# Fitting a minibinder to a YjeF C-terminal domain protein

How does a small protein cover a patch of oily and aromatic side chains interspersed with polar groups? It has to shield greasy surface from water without crowding it or stranding hydrogen-bonding partners. Here the patch is a largely helical site on a YjeF C-terminal domain-containing protein from Mesangiospermae.

Target sequence: MHDRLISQLLLMGDGLFLITNNIGLVEDNSLAILTPNVYEYKRLVQKVLNCEVNEENASEQLTALCQKIGGVTIMRKGKADLISDGKKVTQVSTFGSPRRCGGQGDILSGSVAVFSSWARHFLLSNEQPKETSVNPMVLGCIAGSLLLRKAAALAFEKNKRSTVTTDIIEFLGQSLEDICPAGR

Starting binder, 65 residues forming three helices: RRLLRRVARVLIRRFGPRPIVNLARFMAENGLGLSEEEVEEIEENADENEEEFDEYFEELLEAID

Predicted structure:
Amino acid sequence: MHDRLISQLLLMGDGLFLITNNIGLVEDNSLAILTPNVYEYKRLVQKVLNCEVNEENASEQLTALCQKIGGVTIMRKGKADLISDGKKVTQVSTFGSPRRCGGQGDILSGSVAVFSSWARHFLLSNEQPKETSVNPMVLGCIAGSLLLRKAAALAFEKNKRSTVTTDIIEFLGQSLEDICPAGR
Amino acid sequence: RRLLRRVARVLIRRFGPRPIVNLARFMAENGLGLSEEEVEEIEENADENEEEFDEYFEELLEAID
């Protein structure tokens, strides 16, 4: 359990370059989450699928990529985030992100690691998942995407071009309240 | 790396594990890949392992010092 959360943090950060050049490190690991940006995704598609990125069939290509690696979860970051574990694709464009600043990837990765770990504990706490159950890695990716997009939107609304990563972190609490008011 | 850990600390210490349950309800209501049945399953399982996860978080923080 503890080693898996640490491994997720490492895989999401600077490790994508190493993983692209040595895909065996994550093959068949259903707990692995990759959060490539545009350039990292391009290299991953080229290396694993031996083709170029195909925007006209982005969801099908992402699904095929996840299946080829062996059921890892991939969040392709962009104007909309595409998230897949090889079974289905979810698109998140909620709240928009009017401008990205440095460090957003680390905020996303940290949020995804925590949310996916919590989702896994809640979904698997009694028994192994059933075929109709939600993949906790996908759930964590959607949650992290929503939180980052809302927090970045609030930070940019207040700070415009001077927005830095610490501004975004300060809005995480308000973002959760806006999405999920405490009134249950 | 340091930023990643700071975000994890904020989420774990300030909010605990309940936000993922509340976000799952939001996801189902907004067509983001969850059915009502799946959200209800998550909500029913919501309380288990909260203390165990807090212990893991403290160990993680110590390991990254």

All structures and binding outcomes here are computed, and none has been measured. Each candidate is made from the running best and compared with it, and only improvements carry forward.

## 1. L3->P

Q: Does L3->P help or hurt predicted binding?

A: It helps, and is carried forward. Near the start of binder helix 1, leucine touches target G103, D106 and T165. Proline keeps the latter two, while binder R6 gains target I169 and binder V7 gains target L172. Proline often suits a helix's first turn, so it may seat this helix better.

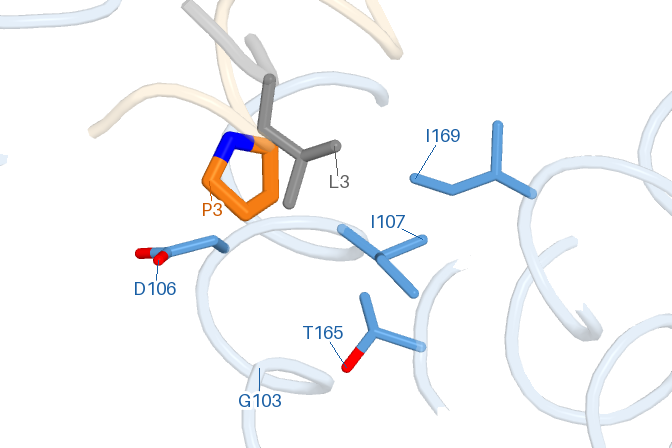
L3->P beside target G103, D106 and T165, with the old side chain gray, the new one orange and target residues blue. Dashes in these pictures mark polar contacts in a single prediction; some don't hold up in repeat predictions, and the text doesn't count them.

## 2. E41->M and E59->Q

Q: Do E41->M and E59->Q improve affinity?

A: No, predicted affinity is steady. In helix 3, methionine settles against target T132, but glutamine loses the glutamate's hydrogen bond to target H2. Gain and loss may cancel.

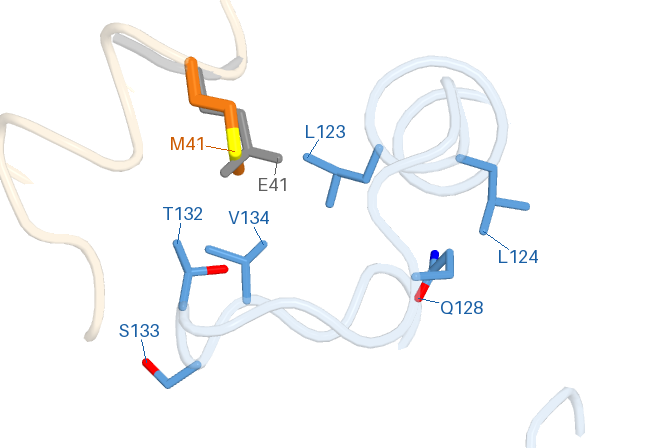
E41->M near target T132 and S133.

## 3. L23->F and E52->F

Q: Would the L23->F, E52->F candidate bind less well than the running best?

A: Yes, it is predicted to. In helix 2, F23 keeps leucine's partners, including target F115, A143 and L176, and adds target L146. In helix 3, F52 newly reaches target H121. The larger ring may crowd a pocket that leucine already fills, though either substitution could be responsible.

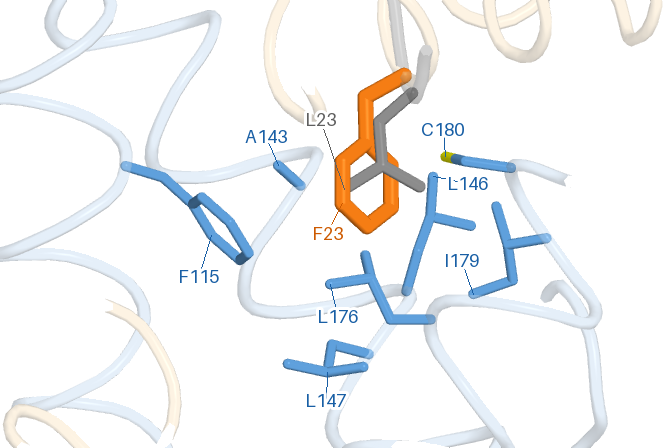
L23->F among target F115, A143, L146 and L176.

## 4. G16->Y and E38->A

Q: Do G16->Y and E38->A help or hurt?

A: They hurt predicted binding. Tyrosine finds no lasting partner and replaces a glycine whose flexibility may serve its loop. In helix 3, alanine only grazes target V134, where glutamate rested. Binder G33 also loses its backbone hydrogen bond to target K88.

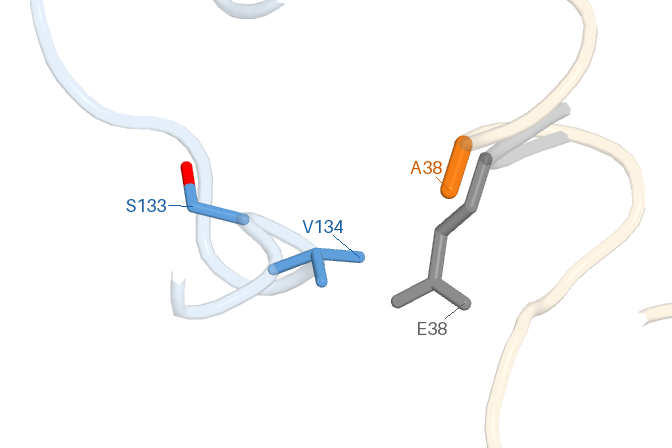
E38->A beside target S133 and V134.

## 5. M27->H

Q: Does M27->H improve affinity?

A: No, predicted affinity drops sharply. From helix 2, methionine nestles among target L139, I142, A143 and L146. Histidine retains only I142 of these, touching target V92 and hydrogen-bonding to target T90 instead. That bond apparently cannot repay the lost hydrophobic packing.

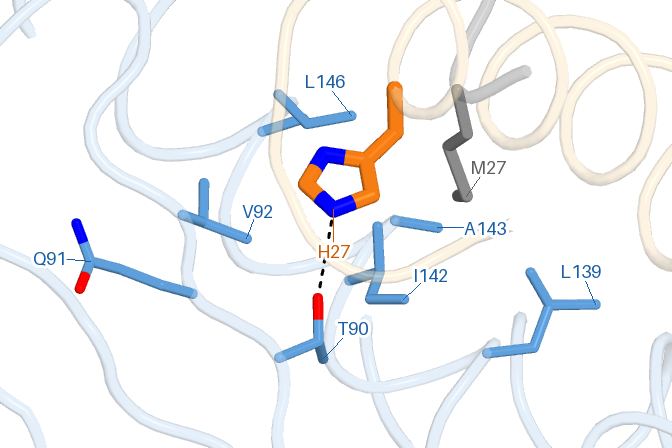
M27->H near target T90, V92 and I142.

## 6. M27->N

Q: Would M27->N bind less well than the running best?

A: Yes, modelled binding is weaker. Asparagine bonds to the backbone of target Q91 and keeps target I142, but abandons the rest of the pocket. Both polar replacements suggest that this spot prefers a greasy side chain.

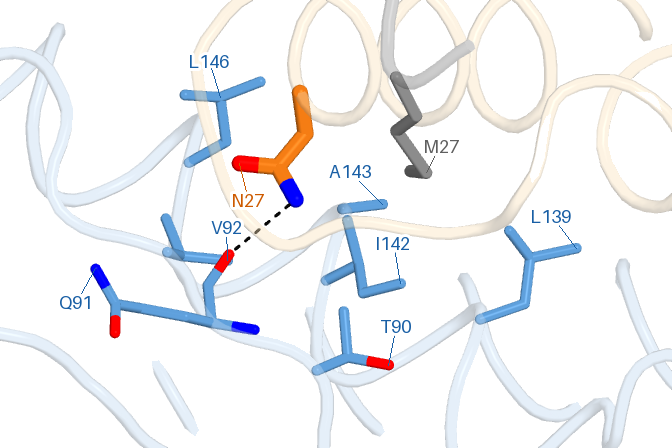
M27->N near target Q91, I142 and L146.

## 7. L34->I and E38->K

Q: Do L34->I and E38->K help or hurt?

A: They hurt predicted binding badly. Loop position 34 and helix 3 position 38 both still touch target V134, so the contacts don't explain the loss. Altered branching or reversed charge could be at fault.

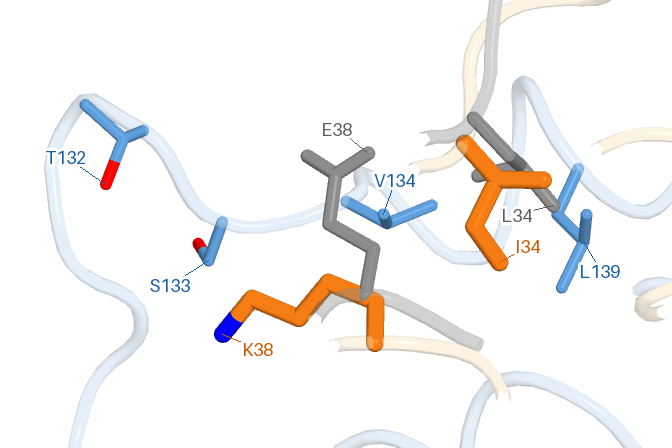
L34->I and E38->K around target V134.

## 8. L4->V and I42->F

Q: Do L4->V and I42->F improve affinity?

A: Yes, predicted affinity improves, and both carry forward. In helix 1, position 4 shifts from target G110 to D106. In helix 3, isoleucine touches only target L123, whereas phenylalanine also reaches target A119, F122 and L139. Filling that hydrophobic hollow plausibly helps, but neither substitution is tested alone.

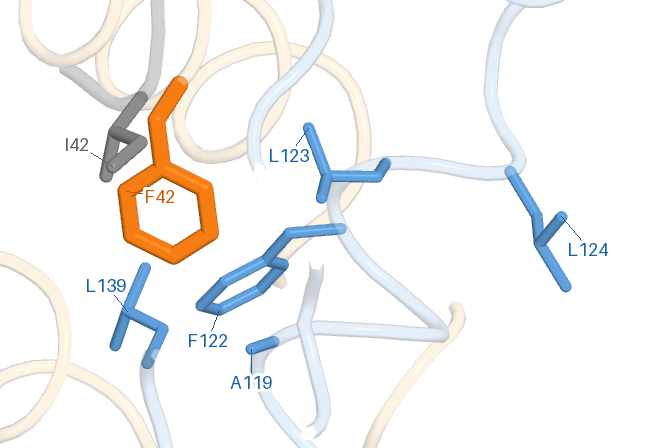
I42->F among target A119, F122, L123 and L139.

## 9. L11->E

Q: Would L11->E bind less well than the running best?

A: No, it is expected to bind about as well. Glutamate gives up this helix 1 leucine's contacts with target S111, V114, F115 and W118. Binder R5, however, now meets target D106 and hydrogen-bonds to target S109, which may compensate.

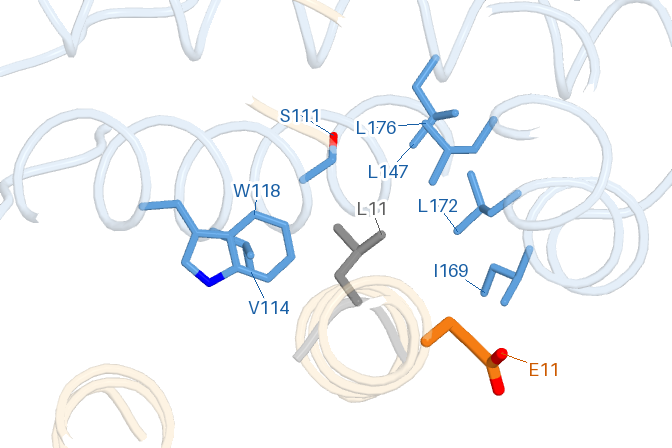
L11->E near target S111, V114 and W118.

## 10. P17->G

Q: Does P17->G help or hurt predicted binding?

A: Neither. At the start of helix 2, proline leans on target W118 and F122, which glycine merely brushes. That packing seems dispensable, perhaps because binder I20 gains target A119 and binder L11 gains target L147.

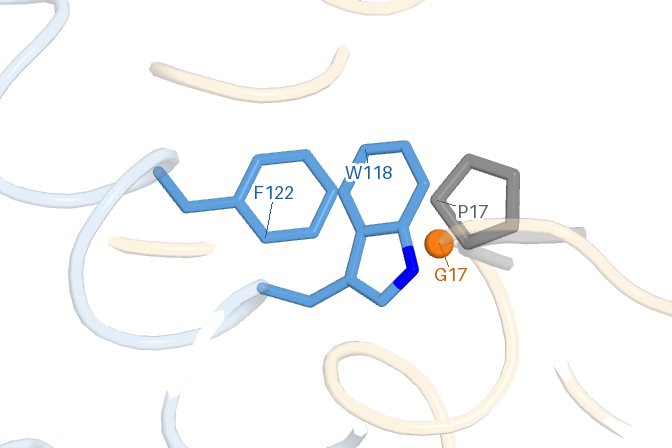
P17->G beside target W118 and F122.

## 11. A46->L and Y56->F

Q: Do A46->L and Y56->F improve affinity?

A: No, computed affinity falls steeply. Both sit in helix 3. F56 keeps target H121 and adds S117 and W118, while L46, like alanine, touches only target F122. Binder F42 loses target A119, hinting that leucine's bulk may displace the helix.

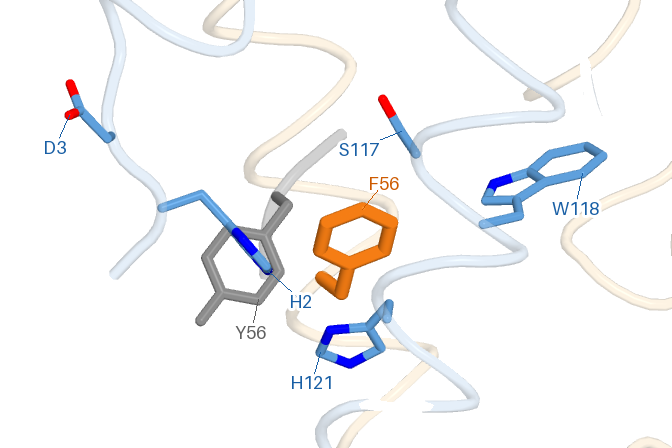
Y56->F near target S117, W118 and H121.

## 12. R1->Q and Y56->F

Q: Would the R1->Q, Y56->F candidate bind less well than the running best?

A: No, it is predicted to bind better, and both substitutions stay. F56 again spreads across target S117, W118 and H121, while the terminal glutamine, like arginine, hardly meets target D106. Credit cannot be divided, but the result casts suspicion on A46->L in the previous candidate.

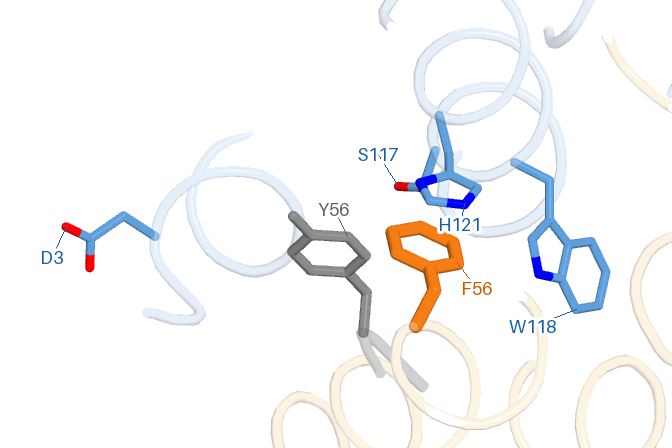
Y56->F beside target D3, S117, W118 and H121.

## 13. F56->S

Q: Does F56->S help or hurt predicted binding?

A: Neither. Serine surrenders the ring's packing, keeping only a faint touch on target H121. An aromatic side chain appears unnecessary here, which cautions against crediting the previous gain to its contacts.

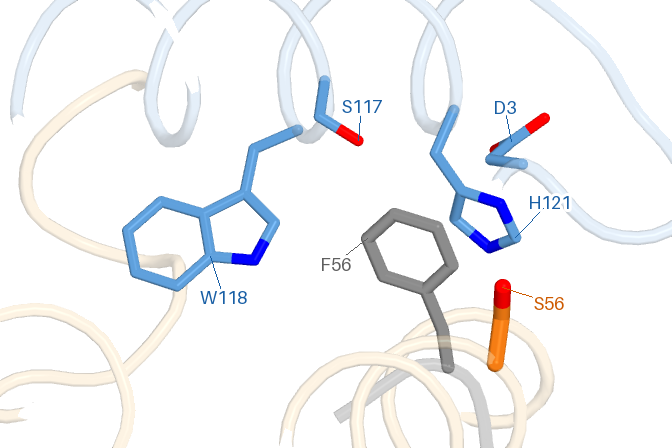
F56->S near target S117, W118 and H121.

## 14. E38->Y and E59->D

Q: Do E38->Y and E59->D improve affinity?

A: No, predicted affinity drops a long way. In helix 3, tyrosine lies against target L123 and V134 where glutamate made only glancing contact, and aspartate slips away from target H2. Binder L11 and I12 lose target W118, so a local gain may come at the expense of fit elsewhere.

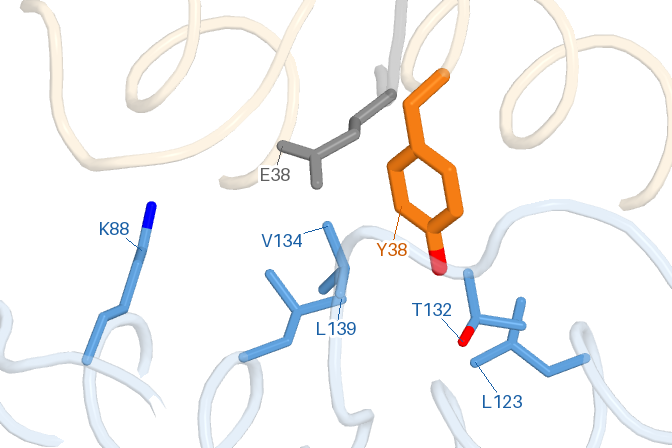
E38->Y near target L123 and V134.

## 15. I20->F and N45->I

Q: Would the I20->F, N45->I candidate bind less well than the running best?

A: Yes, modelled binding is far weaker. In helix 2, F20 keeps target F115 but trades F122 and L139 for W118 and A119. In helix 3, I45 keeps target N126 and adds F122. Binder L11 and I12 lose target W118, possibly displaced by the new ring.

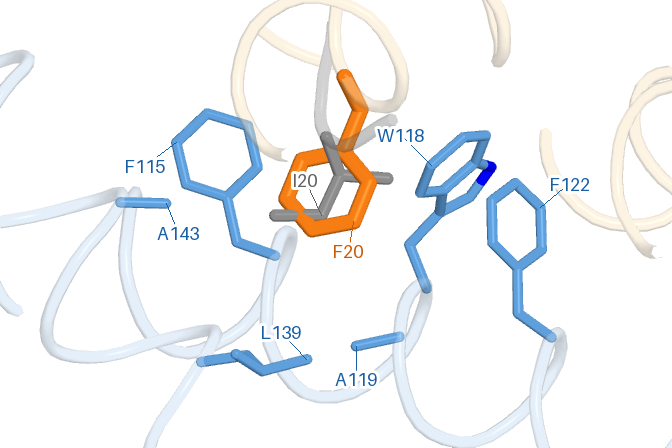
I20->F among target F115, W118, A119 and F122.

## 16. R14->H and F15->L

Q: Do R14->H and F15->L help or hurt?

A: They greatly hurt predicted binding. At the end of helix 1, histidine skims target G173 and L176, where arginine had no stable partner. Leucine keeps target L176 but leaves G173 for F115 and W118. Losing the broad ring may matter, as may histidine's weaker preference for helices.

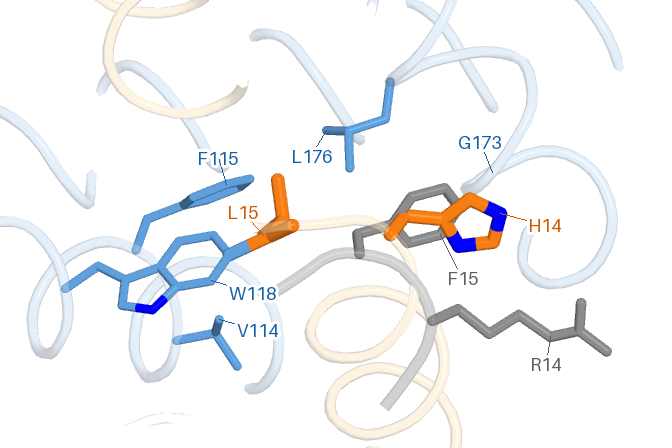
R14->H and F15->L near target F115, W118, G173 and L176.

## 17. P3->R and I20->F

Q: Do P3->R and I20->F improve affinity?

A: No, predicted affinity drops. Arginine keeps proline's partners and adds a salt bridge to target D106. However, F20 again moves onto target W118 as binder L11 loses it, a rearrangement that may outweigh the charge pairing.

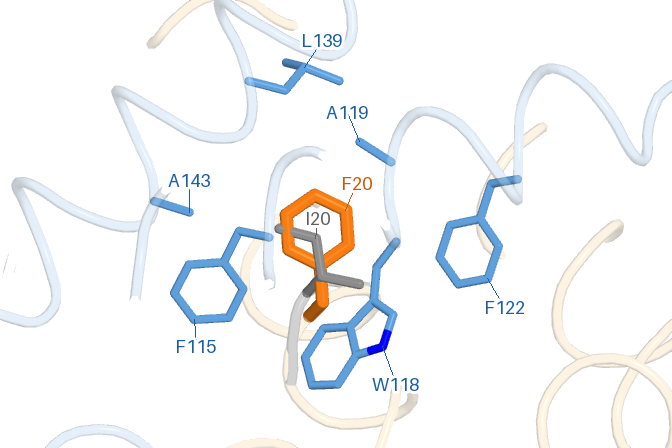
I20->F near target F115, W118, A119 and A143.

## 18. R14->H and I20->F

Q: Would the R14->H, I20->F candidate bind less well than the running best?

A: Yes, it is predicted to bind far less well. Position 14 has no lasting target contact before or after. F20 once more leaves target L139 and reaches W118, which binder L11 and I12 lose. The recurrence suggests crowding, although I20->F is never tested alone.

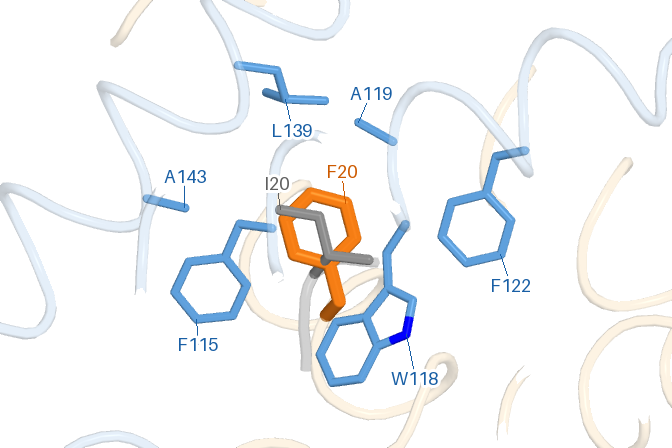
I20->F among target F115, W118, F122 and L139.

## The overall best

Candidate 12 is the overall best, carrying R1->Q, L3->P, L4->V, I42->F and Y56->F. It is predicted to bind far better than the start, with a confidently modelled interface.

Final sequence: QRPVRRVARVLIRRFGPRPIVNLARFMAENGLGLSEEEVEEFEENADENEEEFDEFFEELLEAID

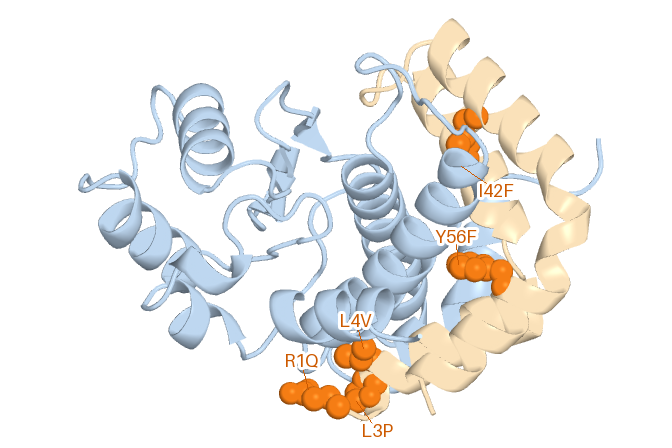
The final complex, with the target pale blue, the binder pale orange and side chains that differ from the start as orange spheres.

## What this target wants

The predictions favor hydrophobic side chains sized to their pockets. In binder helix 2, that means I20 against target F115, F122 and L139, L23 against target F115, A143 and L176, and flexible M27 among target L139, I142, A143 and L146.

In helix 1, they favor proline at position 3, the only improvement isolated, with small V7 against target G110 and aromatic F15 over target G173 and L176. In helix 3, the favored design pairs a large F42 with a small A46 beside target F122. Binder positions 11, 17 and 56 touch the target, yet each tolerates a very different residue.

The predictions argue most directly against polar replacements for binder M27. Less certainly, because the substitutions come in pairs, they discourage extra bulk at binder positions 20, 23 and 46, and replacing binder R14 or E38. An added contact, hydrogen bond or salt bridge is no guarantee of better predicted binding, so check what the rest of the interface gives up to make it.